The target is an AlpA family transcriptional regulator from Alphaproteobacteria.

Target sequence: MAKFATSTNKILLSRDDLKELGIWQSNSTLIRLEQAGRFPVRIRLSGACVCWDREEVLSWIEARKAERASWTYADAR

Starting minibinder sequence: SREAAIKQGGIDFALRVMMKLAAKDPKLAAKMSDAKMNALAEKIGTRVMRMVEAGKEKEAEKYIEKLAYNQ

All structures and binding effects described here are computed predictions, and none has been measured.

The first mutant makes the change R16->V in helix 1 of the binder. Per the model, it probably lowers affinity for the target. R16 lies against target I31, close to the like charge of target R42, and with valine the binder can no longer be placed reliably. Any relief from repulsion seems to be outweighed by the loss of a long side chain, or by valine's poorer fit to a helix. The starting sequence remains the working design, the best so far and the base for the next mutant.

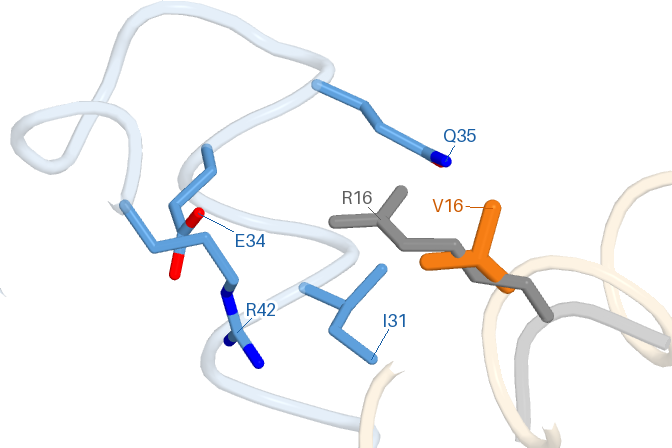
R16->V beside target I31, E34, Q35 and R42, with the old side chain in gray, the new one in orange and target residues in blue. Here and below, any dashes link polar atoms that lie close in one sampled model; only those that persist from model to model count as bonds in the text.

Predicted affinity for the target after I6->F + I11->H: reduced. On binder helix 1, I6 only grazes target A48 and C49, while I11 rests against target N27. The mutant has no dependable bound structure. Histidine may cover N27 less well, or phenylalanine may crowd the edge of the site, but the effects cannot be separated. Neither change is kept.

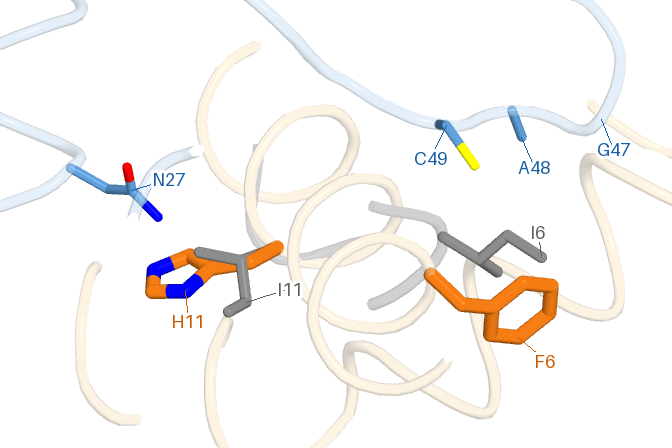
I6->F + I11->H with target N27, G47, A48 and C49.

In terms of modelled binding, A5->Y + D34->Q presumably makes the binder far inferior to the working design. Binder A5 sits against target C49 and shares a backbone hydrogen bond with target V50. On helix 3, binder D34 forms a hydrogen bond to target S28 and a salt bridge to target R32. The model finds no convincing placement for the mutant. Neutral glutamine cannot keep the salt bridge, and tyrosine may be too large where the backbones meet. Both changes are dropped.

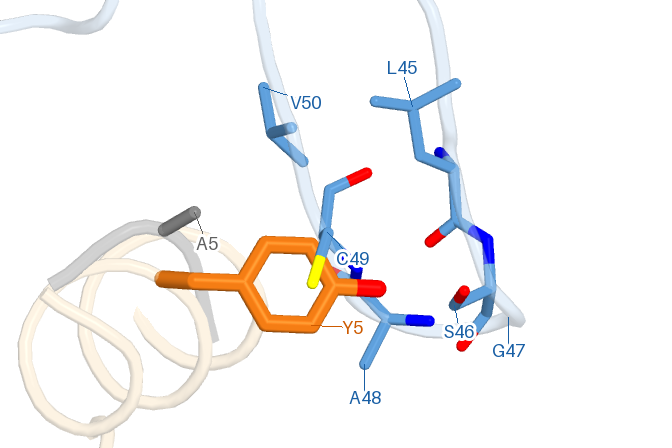
A5->Y, laid onto the working design's pose, with target L45, S46, G47, A48, C49 and V50.

Per the model, A5->I + D34->L probably lowers affinity sharply. The bound arrangement is again uncertain. Isoleucine adds bulk beside target C49, and leucine offers neither a charge to target R32 nor a hydrogen bond to target S28. This mutant and the previous one both remove the aspartate, which makes it a suspect, though both also alter position 5. The working design stands.

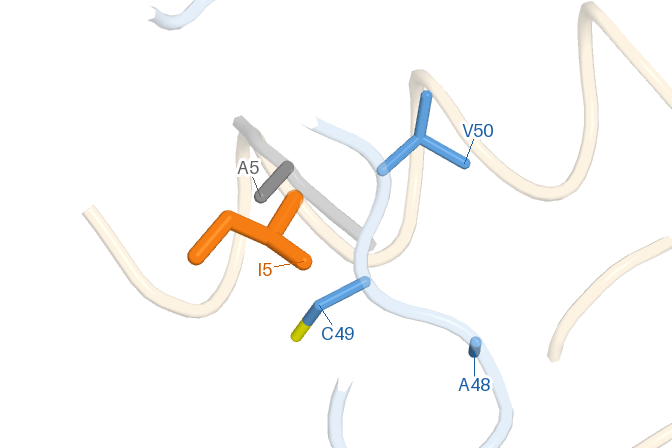
A5->I, superimposed on the working design's pose, with target A48, C49 and V50.

Computed affinity after N38->D + M49->G: greatly improved. Both positions are on binder helix 3. N38 hydrogen bonds to the side chain and backbone of target S28; D38 keeps those bonds, settles against S28 and adds a bond to target S26. These serines lie at the start of a target helix, where exposed backbone amides generally welcome a negative charge. Glycine, meanwhile, gives up most of the methionine's contact with target A48.

Elsewhere, binder R16 gains a salt bridge to target E34, and binder M19 and D34 close in on target S28. The binder may seat better because of the new carboxylate, the removal of bulk, or both. The pair is carried into the working design.

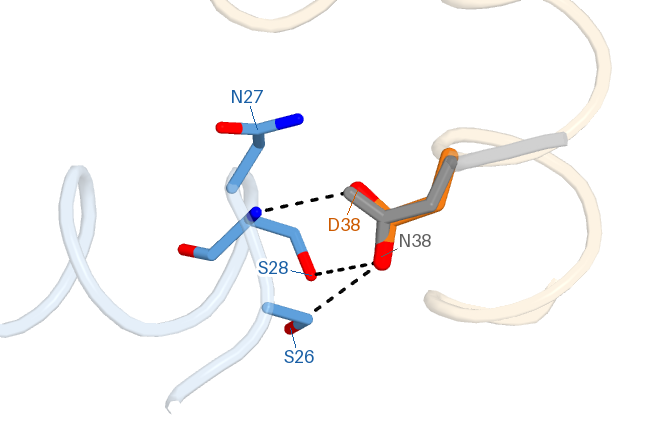
N38->D with target S26, N27 and S28.

For predicted binding, E57->Q presumably leaves the binder about on par with the working design. E57, on binder helix 4, forms a salt bridge with target R44, whereas glutamine makes no lasting contact. The bridge appears to be worth little, as is common when water competes for both charges. E57 stays.

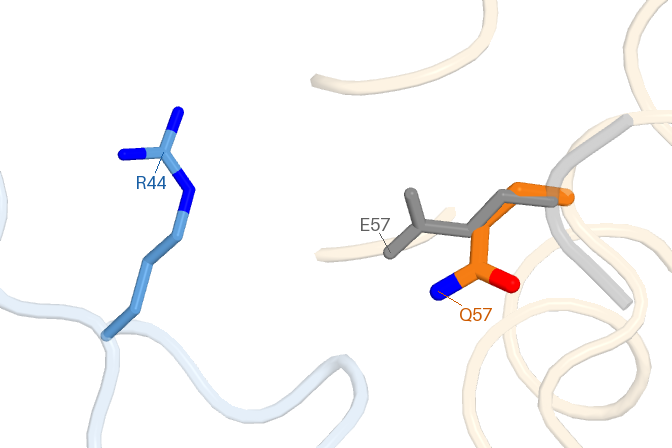
E57->Q with target R44.

Per the model, A5->I + R16->K probably does little to affinity. Isoleucine touches target C49 as alanine does. Lysine still lies against target I31 and near target R42, but lacks the salt bridge to target E34, while binder V52 picks up contact with target G47. A long, positive side chain seems adequate at position 16. The tolerance of isoleucine also points to D34->L as the likelier cause of the earlier loss, although the background now differs. Neither change is adopted.

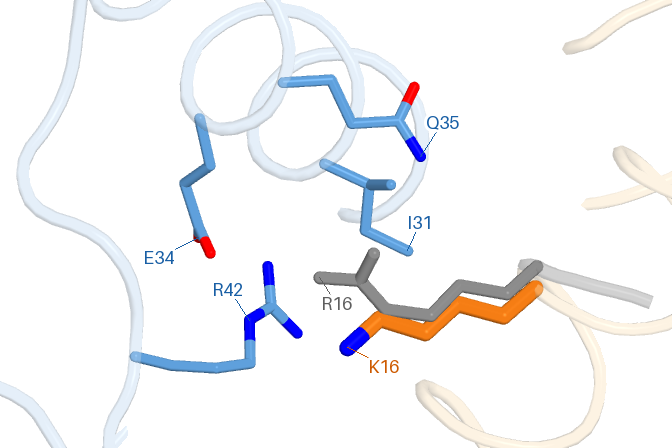
R16->K with target I31, E34, Q35 and R42.

Expected affinity after I6->E + E53->I: essentially unchanged. Binder position 6 stays at the fringe of target A48 and C49 with either side chain. On helix 3, I53 covers target G47 and A48 as E53 does, but loses the hydrogen bond to the A48 backbone. That bond may be dispensable while this loop stays covered, unless the two changes offset each other. The working design keeps I6 and E53.

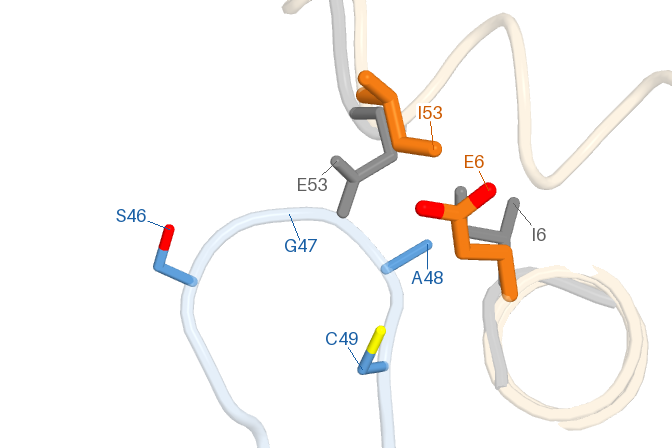
I6->E + E53->I with target S46, G47, A48 and C49.

In terms of predicted binding, M19->F + V52->I presumably makes the binder superior to the working design. F19, on helix 1, meets the same target residues as methionine: S28, I31 and R32. I52, on helix 3, meets target A48 as valine does. With the partners unchanged, the contacts alone do not explain the gain. A rigid ring may cover the target helix more fully, or isoleucine may fill a little more space at the loop. Both changes join the working design.

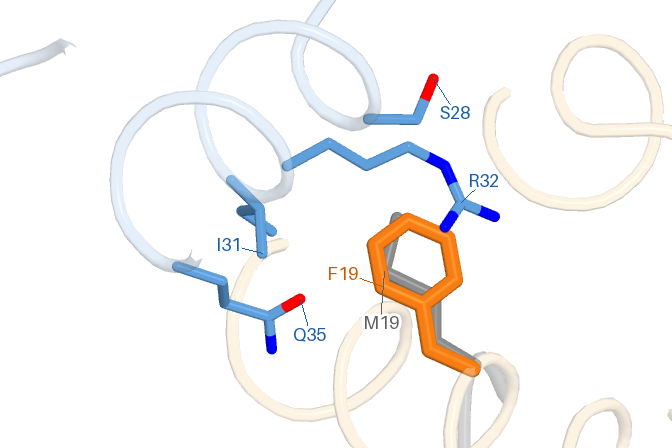
M19->F with target S28, I31, R32 and Q35.

Per the model, G49->R + E53->L probably weakens binding. Arginine restores contact between binder position 49 and target A48, but leucine only brushes A48, losing the glutamate's backbone hydrogen bond and its contact with target G47. Binder A5 also parts from target C49, and binder E57 from target R44, while the backbone of binder S1 gains a hydrogen bond to target D16. The spread of these effects suggests that the binder shifts, perhaps pushed by bulk at position 49. The pair is set aside.

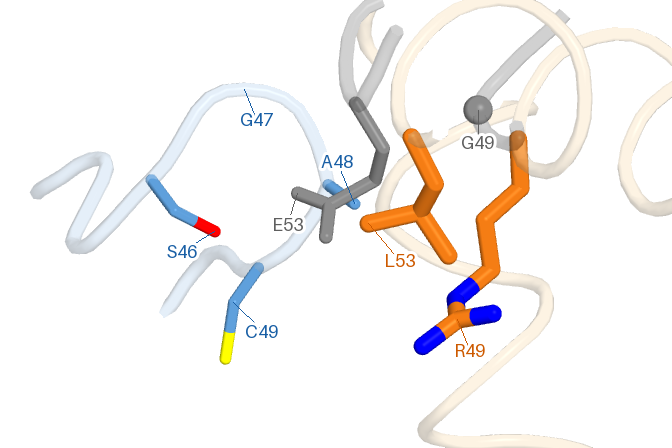
G49->R + E53->L with target S46, G47, A48 and C49.

Modelled affinity after D38->S + I52->F: greatly reduced. In the working design, D38 hydrogen bonds to target S26 and S28, and I52 lies against target A48; the mutant yields no trustworthy complex. Serine is shorter and uncharged, so it may fail to hold the start of the target helix, and phenylalanine may overfill the space by the loop. D38 and I52 are retained.

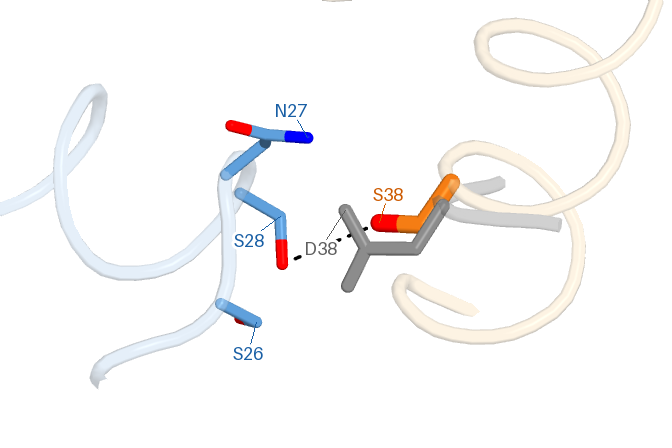
D38->S with target S26, N27 and S28.

In computed binding, Q8->Y presumably puts the binder ahead of the working design. Q8, on helix 1, touches target R15 and V50 and hydrogen bonds to target N27. Tyrosine keeps the R15 and V50 contacts, trades the hydrogen bond for packing against N27, and reaches target W52. Binder R16 also comes against target R42, while binder A5 loses contact with target C49. As the only change, tyrosine earns the credit, probably because a broad ring suits a patch of valine, tryptophan and arginine better than a flexible amide does. Y8 enters the working design.

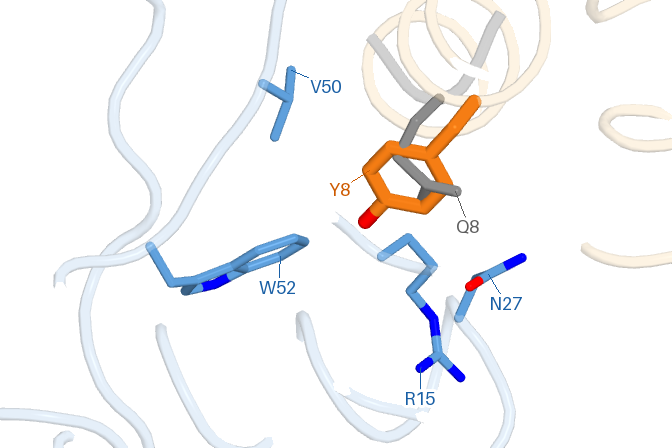
Q8->Y with target R15, N27, V50 and W52.

Per the model, R16->D + F19->S probably causes a large drop in affinity. Binder R16 spans target I31 and R42 and pairs with target E34, while binder F19 covers target S28, I31 and R32. The mutant cannot be positioned with any certainty. Short polar side chains would leave much of I31 bare, and aspartate could repel target E34 even if it attracts R42. Neither change is carried forward.

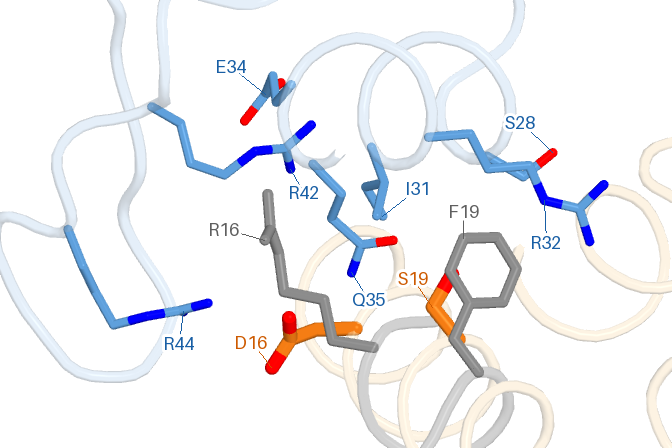
R16->D + F19->S with target S28, I31, R32, E34, Q35, R42 and R44.

Predicted affinity after Y8->Q + I64->V: reduced. Glutamine regains its hydrogen bond to target N27 but no longer reaches target W52. Renewed contacts of binder A5 with target C49 and binder D12 with target R42 apparently do not compensate. Position 64, on binder helix 4, has no persistent contact with the target in either form, so losing the ring is the likely cause, though an effect on the binder's own fold is possible. The working design keeps Y8 and I64.

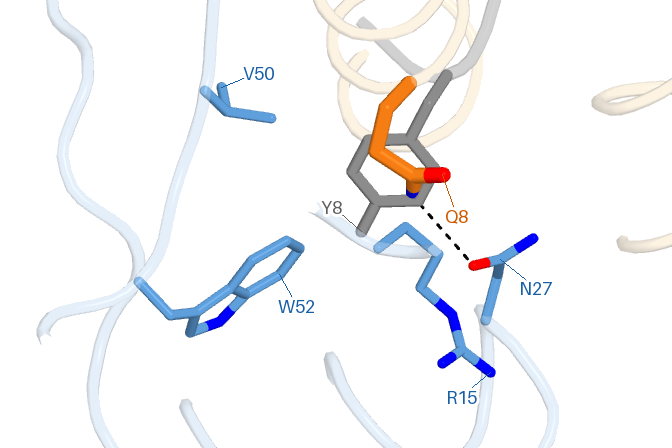
Y8->Q with target R15, N27, V50 and W52.

In terms of expected binding, G9->Y + R16->Y presumably leaves the binder far behind the working design. G9, on binder helix 1, lies just within reach of target A48 and V50, and the mutant has no well-defined binding mode. A ring at position 9 may wedge the chains apart, while tyrosine at 16 cannot reproduce the arginine's salt bridge to target E34. Both changes are discarded.

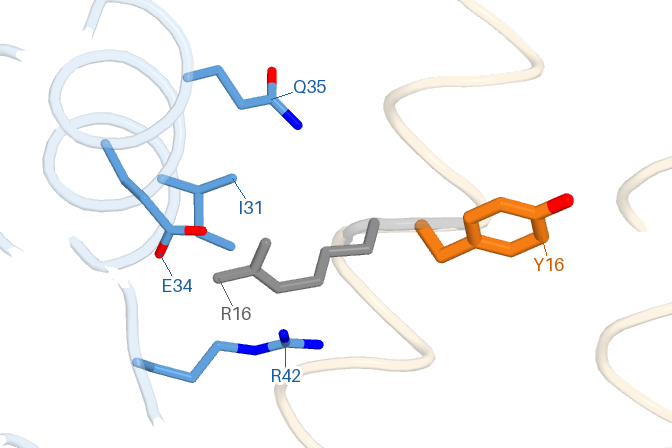
R16->Y, overlaid on the working design's pose, with target I31, E34, Q35 and R42.

Per the model, L15->F + D34->N probably lowers affinity a great deal. Binder L15 fits among target N27, S28 and I31, and binder D34 lies against target S28 and R32, pairing with the latter's charge. No reliable complex emerges for the mutant. Phenylalanine may be too large for the leucine's place, and asparagine keeps roughly the shape of aspartate but loses its charge. The working design is left as it is.

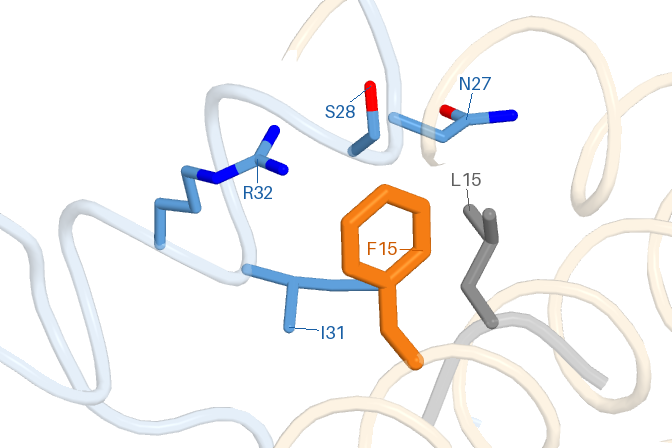
L15->F with target N27, S28, I31 and R32.

Computed affinity after G9->F + D34->E: greatly reduced. F9 presses against target R44, A48, C49 and V50, but binder I52 loses target A48, and binder E53 loses target G47 and its bond to the A48 backbone. The new glutamate keeps the salt bridge to target R32 while leaving target S28. The ring seems to gain its contacts by displacing helix 3 from the loop, and the longer acid may add to the cost. Neither change is kept.

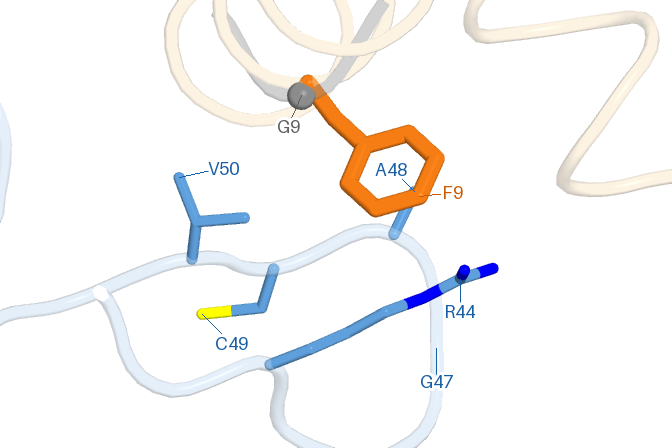
G9->F with target R44, G47, A48, C49 and V50.

The best design overall carries Q8->Y + M19->F + N38->D + M49->G + V52->I. It is predicted to bind far better than the start, and its interface is modelled with confidence.

Final sequence: SREAAIKYGGIDFALRVMFKLAAKDPKLAAKMSDAKMDALAEKIGTRVGRMIEAGKEKEAEKYIEKLAYNQ

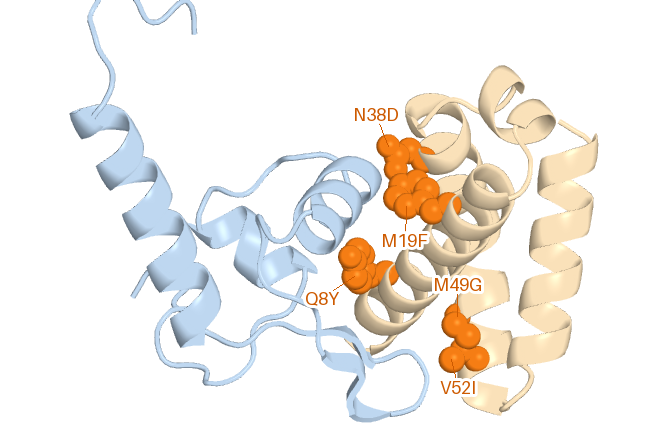
The whole final complex, with the target in pale blue, the binder in pale orange and side chains that differ from the start as orange spheres.

The predictions favor a binder whose helix 1 covers the target with large side chains: tyrosine at 8 against target R15, N27, V50 and W52, isoleucine at 11 by target N27, and leucine at 15 with phenylalanine at 19 around target S28 and I31. Position 16 appears to need a long, positive side chain. Binder D12 pairs with target R42, though no mutant tests it. Only Y8 has a predicted gain isolated by a single change; the other gains come in pairs.

On helix 3, the predictions favor aspartate at 34 for target S28 and R32, and aspartate at 38 for the side chain and backbone of S28. Near target G47 and A48, they favor glycine at 49, isoleucine at 52 and a residue at 53 that keeps the loop covered, such as glutamate or isoleucine. Binder positions 6 and 57 look more forgiving. The changes to avoid, mostly inferred from paired mutants, are replacing either aspartate, putting short side chains at 16 or 19, and adding bulk at 9, 15 or 49 or a ring at 52.